# Fitting a helical minibinder to a bacterial DUF1905 protein

The target, a bacterial DUF1905 domain-containing protein: MTENNSSTIDFRAVVEQVGDRKLLRLPADASAGLPSRGQVAVVGTLAGREFTTVVEPDGKRGHWLNLDHTELPAGDAVDASLSPTKSWPEPDIPSDFQDALDHAPDTGELWSTITPMARWEWIRWVQATKNPSTRARRVDVGISKLRDGKRRPCCFDLASCTDPEVAKSGVLID

The starting design, a 66-residue minibinder: GIEEEMDKFEDYLASMIEKFKFEQASKNGISVEAMENSDEYDEFYQKILSLLYSRRDELEEEEEEQ

The two are predicted to dock like this:
């Protein structure tokens, strides 16, 4: 089964700071050009440089992408030319989750052998809250689930999907 | 409301993922663990998530078009 034909999306948008995230909101027409309303791995150029990421649904019928690891300043207007790809990049692991993994070496084998897509799901789930206590609990629960052999945090694994506190992810907060 | 409809749809899709996982592992003669790490599983999982997000967009559009 293949995804839709790679349709390059070309757009211009302004770099934004929303809470702790530096990001780009895709214009509606660019978002509509993507083959999925969910996550889409993309490759191409951003501000004239090679760029690869996963665009995320924003909870408002659109998409956004993370720019935290770029030097692009908030307020800048940038041009993007991105095409869908099946080759998911490795996610950046936030420091609190990385610290927890480091302190739980028994999870290392599982973490290293799950897919990049699964690792993106874990990180997305941890970050999908603004409440520090909830985030800390998600990190702890994440380690516990990894110890139990769970490869994804989400509701499509019966053991993972019975906790209502982990039902939502990927919703961009204004 | 939308939240209730989404919860029902999520339950349905979760059951489809579990069914796919066990059936394809059996059909391919591999462990469930190996199936969960396969490109085929990732592709199916992403299609299911795409349906989930599309459903939410659809429900929100219907609410706005009252």
């Amino acid at each position: 089964m293949t995804e839709n034909n790679s349709s390059t999306i070309d757009f211009r948008a302004v770099v934004e700071q929303v809470g702790d995230r530096k990001l780009l909101r895709l214009p509606a027409d660019a978002s509509a050009g993507l083959p999925s309303r969910g996550q889409v791995a993309v490759v191409g150029t951003l501000a004239g440089r090679e760029f690869t990421t996963v665009v995320e649904p924003d909870g408002k019928r659109g998409h956004w992408l993370n720019l935290d690891h770029t030097e692009l300043p908030a307020g800048d207007a940038v041009d993007a030319s991105l095409s869908p790809t099946k080759s998911w990049p490795e996610p950046d692991i936030p420091s609190d989750f990385q610290d927890a993994l480091d302190h739980a070496p028994d999870t290392g084998e599982l973490w290293s052998t799950i897919t990049p897509m699964a690792r993106w799901e874990w990180i997305r789930w941890v970050q999908a809250t603004k409440n520090p206590s909830t985030r800390a609990r998600r990190v702890d629960v994440g380690i516990s689930k990894l110890r139990d052999g769970k490869r994804r945090p989400c509701c499509f694994d019966l053991a993972s999907c019975t906790d209502p506190e982990v039902a939502k992810s990927g919703v961009l907060i204004d | 409301g939308i939240e209730e409809e989404m919860d029902k749809f999520e339950d349905y899709l979760a059951s489809m993922i579990e069914k796919f996982k066990f059936e394809q592992a059996s059909k391919n003669g591999i462990s469930v663990e190996a199936m969960e790490n396969s490109d085929e599983y990732d592709e199916f999982y992403q299609k299911i998530l795409s349906l989930l997000y599309s459903r939410r967009d659809e429900l929100e559009e219907e609410e706005e078009e009252q």

The site consists mostly of loops. In the starting complex, binder helices 1 and 3 surround the target's Phe156, while helix 2 lies beside target Arg151. Helix 3 also runs from target Thr115, Met117 and Arg152 across to the loops bearing target Ser36, Arg37 and Arg61.

All structures and binding effects here are computed, and none has been tested by experiment. Each trial starts from the best design so far and is judged against it.

## Around target Phe156

Problem: What is the effect of isoleucine in place of Leu13, in binder helix 1?

Solution: The mutation is predicted to be harmless but brings no gain, so Leu13 stays. Both side chains rest against target Phe156, suggesting that this contact accepts either branching pattern in a hydrophobic residue of this size.

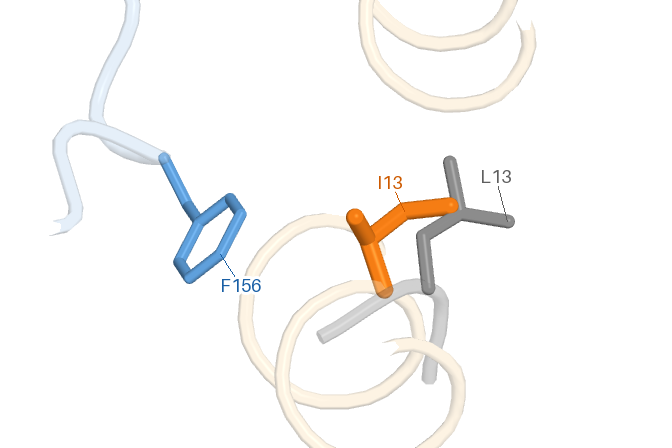
Isoleucine in place of binder Leu13 beside target Phe156, with the old side chain gray, the new one orange and the target blue. Throughout, dashed lines are the polar contacts of just the one model drawn; the discussion ignores those that don't recur across predictions.

Problem: How does the binder fare with methionine in place of Leu49, in helix 3?

Solution: This mutation is predicted to improve binding, and Met49 is carried forward. Like leucine, methionine packs against target Phe156. Its longer, more flexible chain may fit the aromatic ring better, although the unchanged contact does not itself explain the gain.

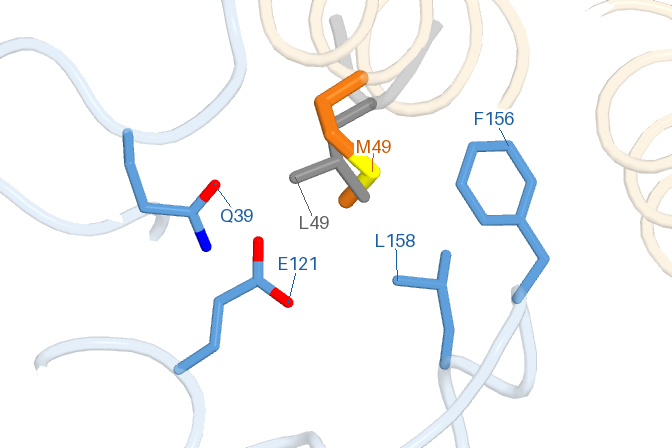
Methionine in place of binder Leu49, with target Gln39, Glu121, Phe156 and Leu158.

## Along binder helix 3

Problem: What follows from leucine in place of the binder's Tyr53?

Solution: The calculation strongly disfavors it, and Tyr53 stays. Tyrosine lies against target Arg37, Gly38, Pro57 and Leu158 and hydrogen-bonds to target Gln39. The leucine variant cannot be placed reliably on the target. A smaller aliphatic side chain probably cannot span these loops as the ring does.

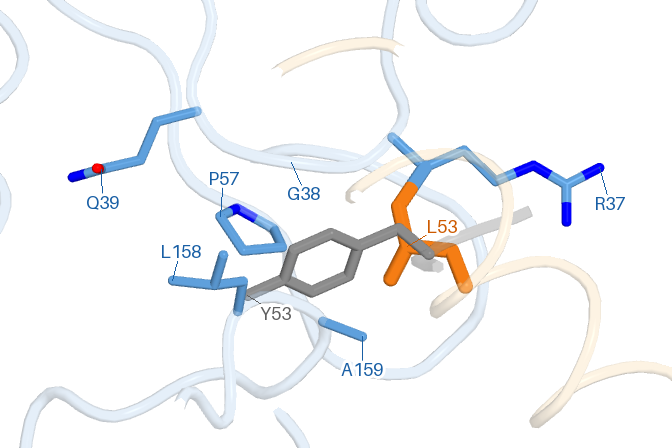
Leucine in place of binder Tyr53, with target Arg37, Gly38, Gln39, Pro57 and Leu158.

Problem: What happens with isoleucine in place of both Asp42 and Gln46 of the binder?

Solution: The pair is predicted to be very harmful and is dropped. Asp42 forms a salt bridge with target Arg152 and a hydrogen bond with target Thr115, and both original residues touch target Met117. No dependable bound arrangement emerges for the variant. Isoleucine cannot supply those polar bonds, a plausible cause, but the trial does not separate the two mutations.

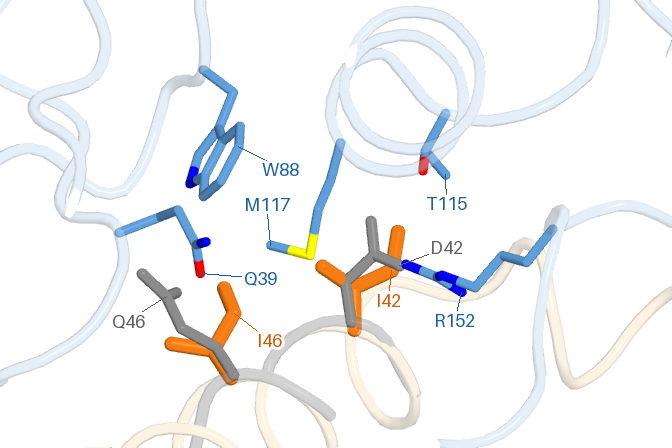
Isoleucines in place of binder Asp42 and Gln46, overlaid on the earlier pose, with target Gln39, Trp88, Thr115, Met117 and Arg152.

Problem: How does the binder respond to leucine in place of Glu40 together with tyrosine in place of Asp57?

Solution: Predicted binding is about the same, and neither is kept. Position 40 makes no lasting target contact with either side chain. Tyr57 gives up aspartate's salt bridge to target Arg37, still packs against target Arg37 and Arg61, and adds contact with target Gly59 and hydrogen bonding to the Arg61 backbone. Binder Tyr53 loses its bond to target Gln39, so gains and losses may cancel.

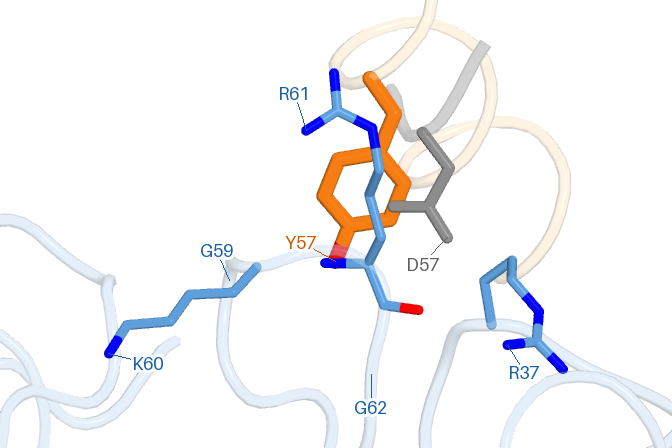
Tyrosine in place of binder Asp57, with target Arg37, Gly59, Lys60 and Arg61.

Problem: What does aspartate in place of the binder's Ser50 do?

Solution: It is predicted to impair binding severely, so Ser50 remains. Aspartate keeps serine's hydrogen bond to target Ser36 and adds another to the backbone of target Arg37. However, binder Ala14, Ile17 and Ile48 all lose touch with target Phe156. Accommodating the larger, charged group may shift the binder at the expense of its hydrophobic packing.

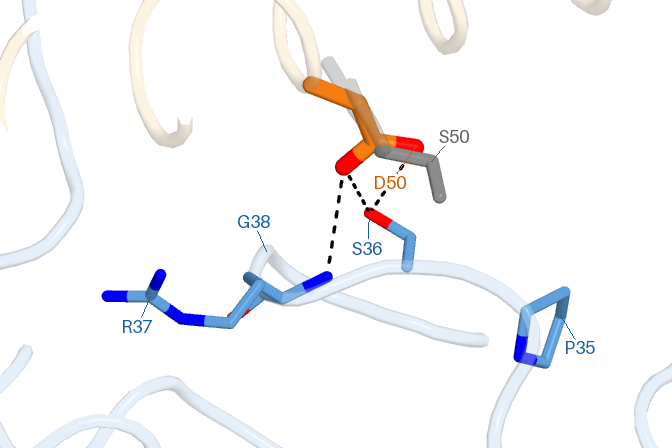
Aspartate in place of binder Ser50, with target Pro35, Ser36, Arg37 and Gly38.

Problem: Near the binder's C-terminus, what comes of arginine in place of Glu60 and aspartate in place of Glu61?

Solution: The calculation shows no real preference, and both glutamates stay. They only graze the target, whereas Arg60 hydrogen-bonds to the backbones of target Gly59 and Ser169, and Asp61 forms a salt bridge with target Arg61. Polar bonds at the rim may be worth little because water competes for the same groups.

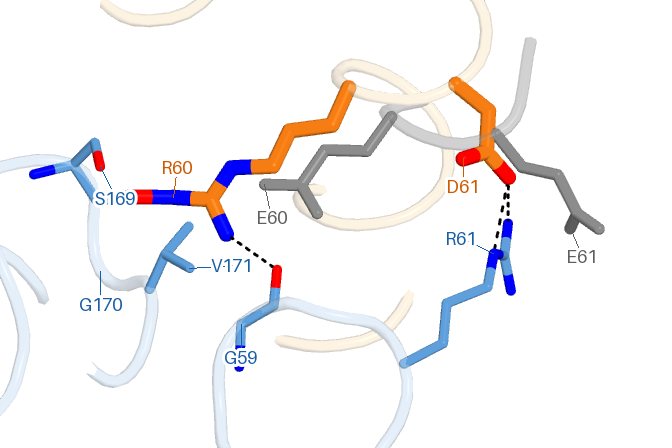
Arginine and aspartate in place of binder Glu60 and Glu61, with target Gly59, Arg61 and Ser169.

## The faces of binder helices 1 and 3

Problem: What results from aspartate in place of Glu3, in binder helix 1, with phenylalanine in place of Tyr41, in helix 3?

Solution: The pair is predicted to be neutral and is not adopted. Glu3 only brushes target Lys168, and Asp3 has no stable partner. Tyr41 packs against target Arg152, which Phe41 scarcely reaches. These contacts appear to contribute little.

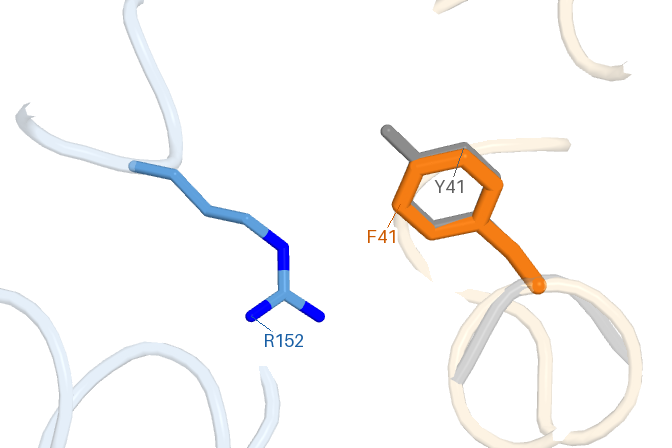
Phenylalanine in place of binder Tyr41, beside target Arg152.

Problem: How does lysine in place of Glu10, in binder helix 1, affect the design?

Solution: The charge reversal is strongly disfavored by the calculation, and Glu10 stays. Glutamate sits near the similarly charged target Asp157, so lysine might seem the natural partner. Yet Lys10 settles against target Leu158 without forming a salt bridge, and binder Tyr53 loses its bond to target Gln39. These contacts do not explain so large a penalty.

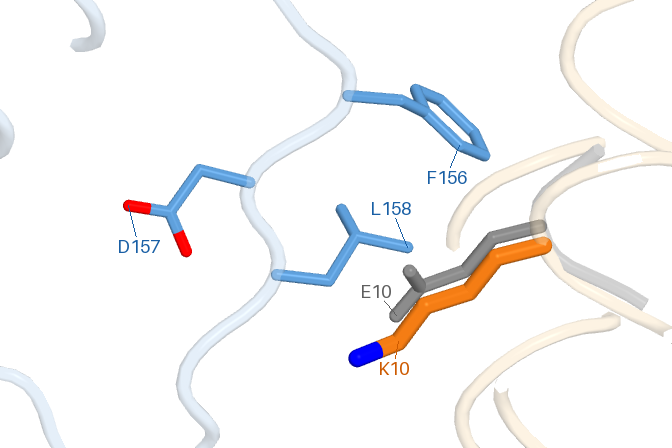
Lysine in place of binder Glu10, with target Phe156, Asp157 and Leu158.

Problem: In binder helix 3, what is the effect of aspartate in place of Tyr45 plus phenylalanine in place of Tyr53?

Solution: Together they are predicted to impair binding greatly, and both tyrosines remain. Tyr45 packs against target Glu121, Arg152 and Phe156 and hydrogen-bonds to Glu121, while Tyr53 bonds to target Gln39. The variant's position on the target is uncertain. Aspartate would remove a ring and bring negative charge toward Glu121, and phenylalanine lacks the hydroxyl, so either mutation could contribute.

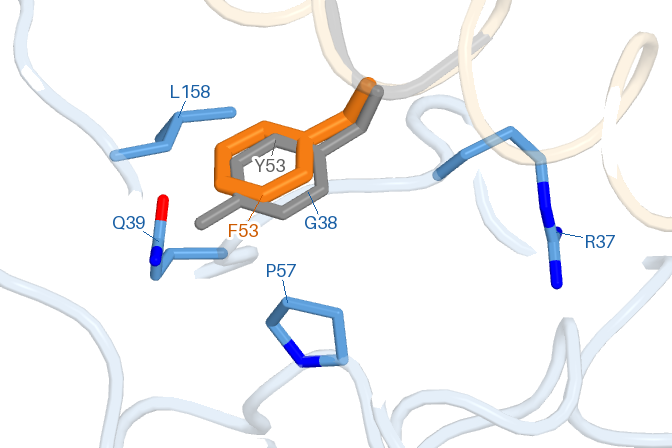
Phenylalanine in place of binder Tyr53, overlaid on the earlier pose, with target Arg37, Gly38, Gln39, Pro57 and Leu158.

Problem: In the same helix, what about alanine in place of Tyr45 with asparagine in place of Asp57?

Solution: This combination is predicted to be very harmful and is discarded. Alanine removes the ring that meets target Glu121, Arg152 and Phe156, and asparagine cannot keep the salt bridge to target Arg37. No trustworthy complex results. Losing Tyr45 is a plausible cause shared with the previous trial, though neither trial isolates it.

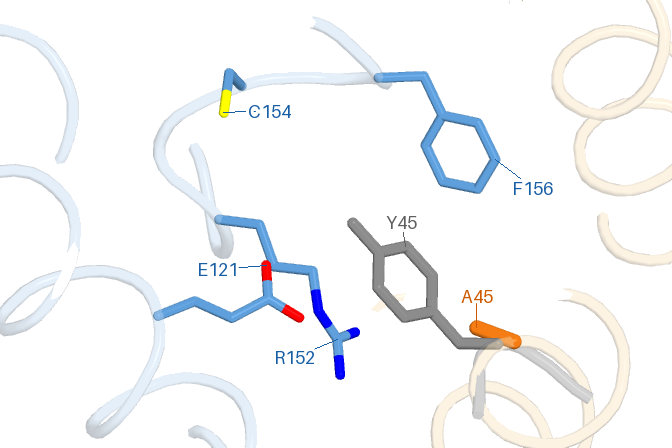
Alanine in place of binder Tyr45, overlaid on the earlier pose, with target Glu121, Arg152, Cys154 and Phe156.

Problem: What happens with glutamate in place of Ala14, in binder helix 1?

Solution: The mutation is predicted to be harmless, with no advantage, so Ala14 stays. Both residues touch target Phe156. Glutamate's methylene groups may provide the packing while its charge points toward water.

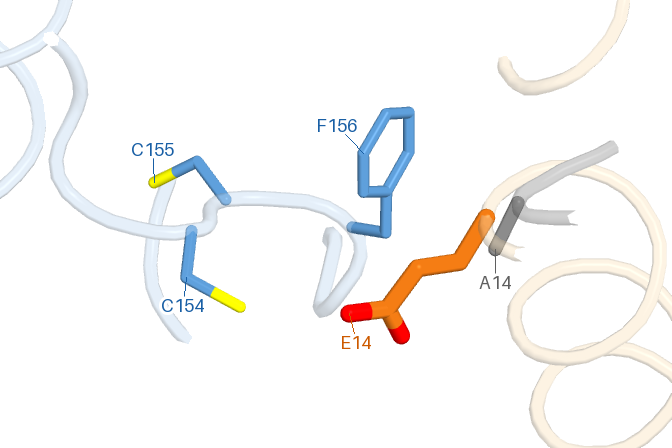
Glutamate in place of binder Ala14, with target Cys154, Cys155 and Phe156.

## Target Arg151, Arg61 and the surface between them

Problem: How does the binder fare with aspartate in place of Asn37, in helix 2, and tyrosine in place of Asp57, in helix 3?

Solution: The pair is predicted to be helpful, and both join Met49 in the best design so far. Asn37 hydrogen-bonds to the backbone of target Thr113, whereas Asp37 forms a salt bridge with target Arg151. Tyr57 gives up the salt bridge to target Arg37 but lies across target Arg37, Gly59, Lys60 and Arg61, bonding to the Arg61 backbone. Because Tyr57 brings no gain when paired with Leu40, the new charge pair may matter, but Asp37 is not tested alone.

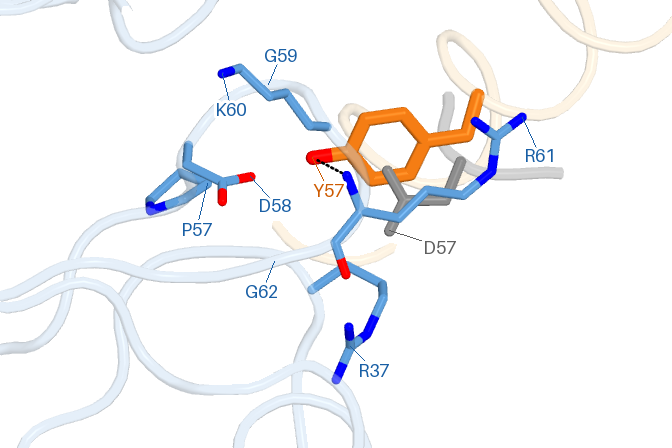
Tyrosine in place of binder Asp57, with target Arg37 and the target loop from Pro57 to Gly62.

Problem: What does methionine in place of Glu10 do in binder helix 1?

Solution: It is disfavored by the calculation, and Glu10 is retained. Methionine keeps the contact with target Phe156, reaches target Leu158 and removes the like charge near target Asp157. However, binder Ala14 parts from Phe156, and binder Ser50 loses its hydrogen bond to target Ser36. Both lysine and methionine reach Leu158 and fare worse, so glutamate may suit the binder's overall seating better.

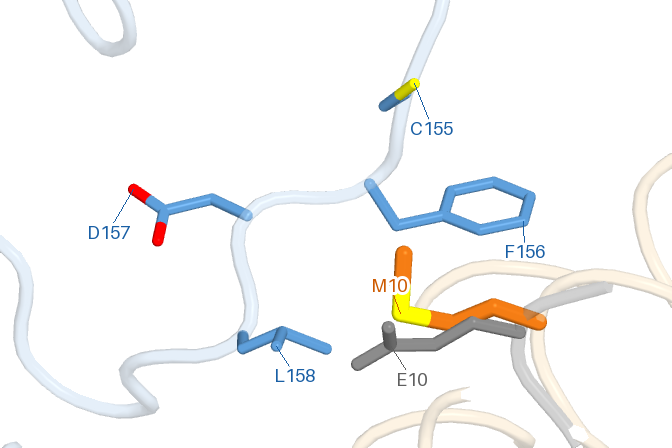
Methionine in place of binder Glu10, with target Phe156, Asp157 and Leu158.

Problem: What is the effect of aspartate in place of Glu61 alone, in binder helix 3?

Solution: Predicted binding hardly changes, and Glu61 stays. A glancing contact with target Arg61 becomes a salt bridge, as it does when binder Glu60 is mutated alongside. Again, this peripheral charge pair seems to add little.

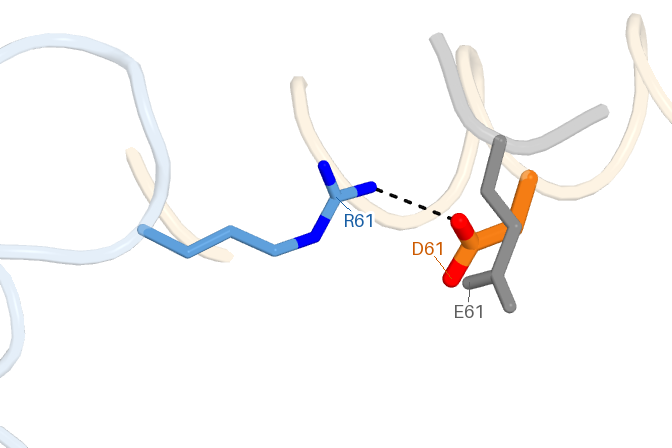
Aspartate in place of binder Glu61, beside target Arg61.

## Binder helix 2 and its neighbors

Problem: What follows from leucine in place of both Ile17, in binder helix 1, and Met35, in helix 2?

Solution: The calculation is indifferent to the pair, and neither is kept. Leu17 packs against target Phe156 as isoleucine does, and position 35 has no persistent target contact before or after. As at binder position 13, a similar hydrophobic residue appears sufficient.

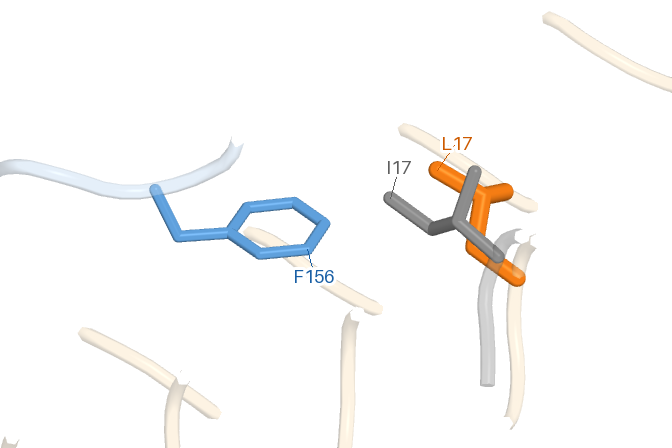
Leucine in place of binder Ile17, beside target Phe156.

Problem: How does the binder respond to aspartate in place of Glu33, in helix 2, and glutamine in place of Glu43, in helix 3?

Solution: These mutations are predicted to be neutral overall and are left out. Position 33 already touches target Arg151, and aspartate adds a salt bridge to it. Gln43 loses glutamate's salt bridge to target Lys86. The changes may offset each other, or both may be minor.

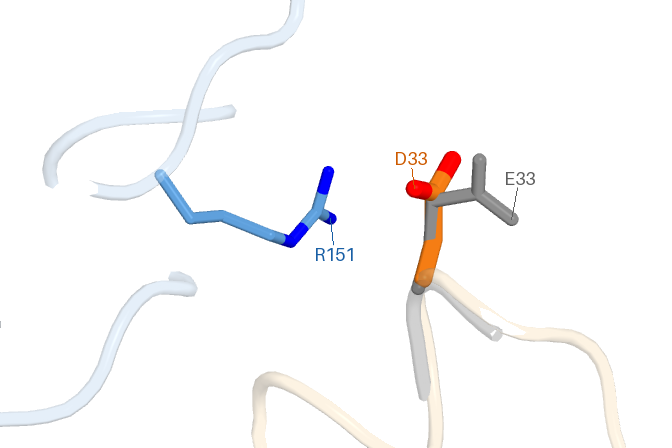
Aspartate in place of binder Glu33, beside target Arg151.

Problem: What comes of tryptophan in place of Ile17, in binder helix 1, with leucine in place of Asp37, in helix 2?

Solution: The pair is predicted to impair binding sharply and is rejected. Trp17 still meets target Phe156, but binder Met49 no longer does. Leu37 rests on target Thr113 and loses the salt bridge to target Arg151, although binder Glu36 gains one. Crowding by the large indole ring, loss of the charge, or both could be responsible.

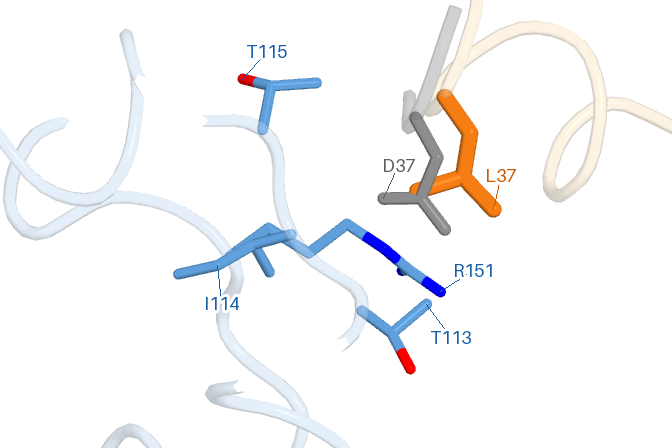
Leucine in place of binder Asp37, with target Thr113, Ile114, Thr115 and Arg151.

Problem: What happens with proline in place of Val32, in binder helix 2?

Solution: Proline is predicted to be harmless but no better, so Val32 stays. Neither residue holds a contact with the target, though neighboring binder Glu33 gains a backbone hydrogen bond to target Arg151. Proline often disrupts helices, but this position may be near enough to the helix's start to tolerate it.

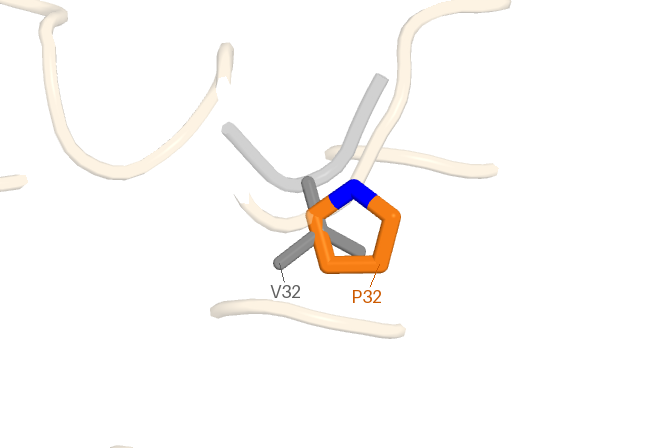
Proline in place of binder Val32, with no target residue close enough to be shown.

## The whole interface

The best design overall: GIEEEMDKFEDYLASMIEKFKFEQASKNGISVEAMEDSDEYDEFYQKIMSLLYSRRYELEEEEEEQ

It carries methionine in place of Leu49, aspartate in place of Asn37 and tyrosine in place of Asp57. The calculation strongly favors it over the starting design, and its interface is modeled with confidence.

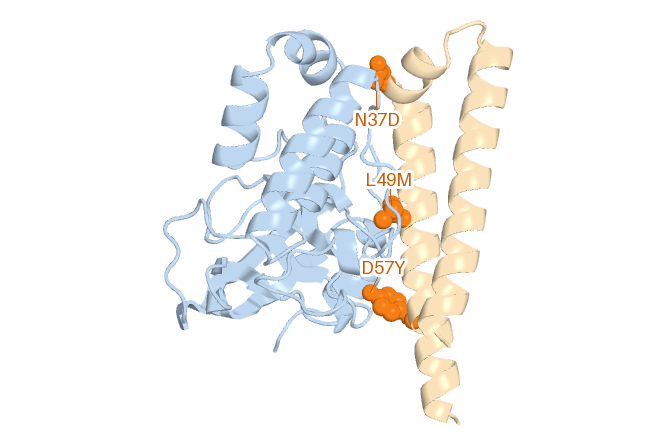
The final complex, with the target pale blue, the binder pale orange and the side chains that differ from the start as orange spheres.

The predictions favor a close, largely hydrophobic enclosure of target Phe156, built from binder Ala14, Ile17, Tyr45, Ile48, Met49 and Leu52. Methionine is preferred to leucine at position 49. Leucine and isoleucine are interchangeable at 13 and apparently at 17, and position 14 tolerates glutamate.

Along binder helix 3, they favor a small polar serine at 50 and tyrosine at 53, whose ring probably matters more than its hydrogen bond to target Gln39, a bond the best design lacks. Evidence from paired mutations also supports tyrosines at binder positions 45 and 57, glutamine at 46, and aspartates at 37 and 42 facing target Arg151 and Arg152.

The predictions argue against leucine at binder position 53, aspartate at 50, and lysine or methionine at 10, where glutamate is preferred despite the nearby negative charge. They also disfavor the combinations that remove Tyr45, make 42 and 46 hydrophobic, or pair a bulky residue at 17 with an uncharged one at 37. Extra polar bonds at the rim bring little predicted benefit, so the priority is to preserve the packing around target Phe156 and the aromatic and acidic side chains on either side of it.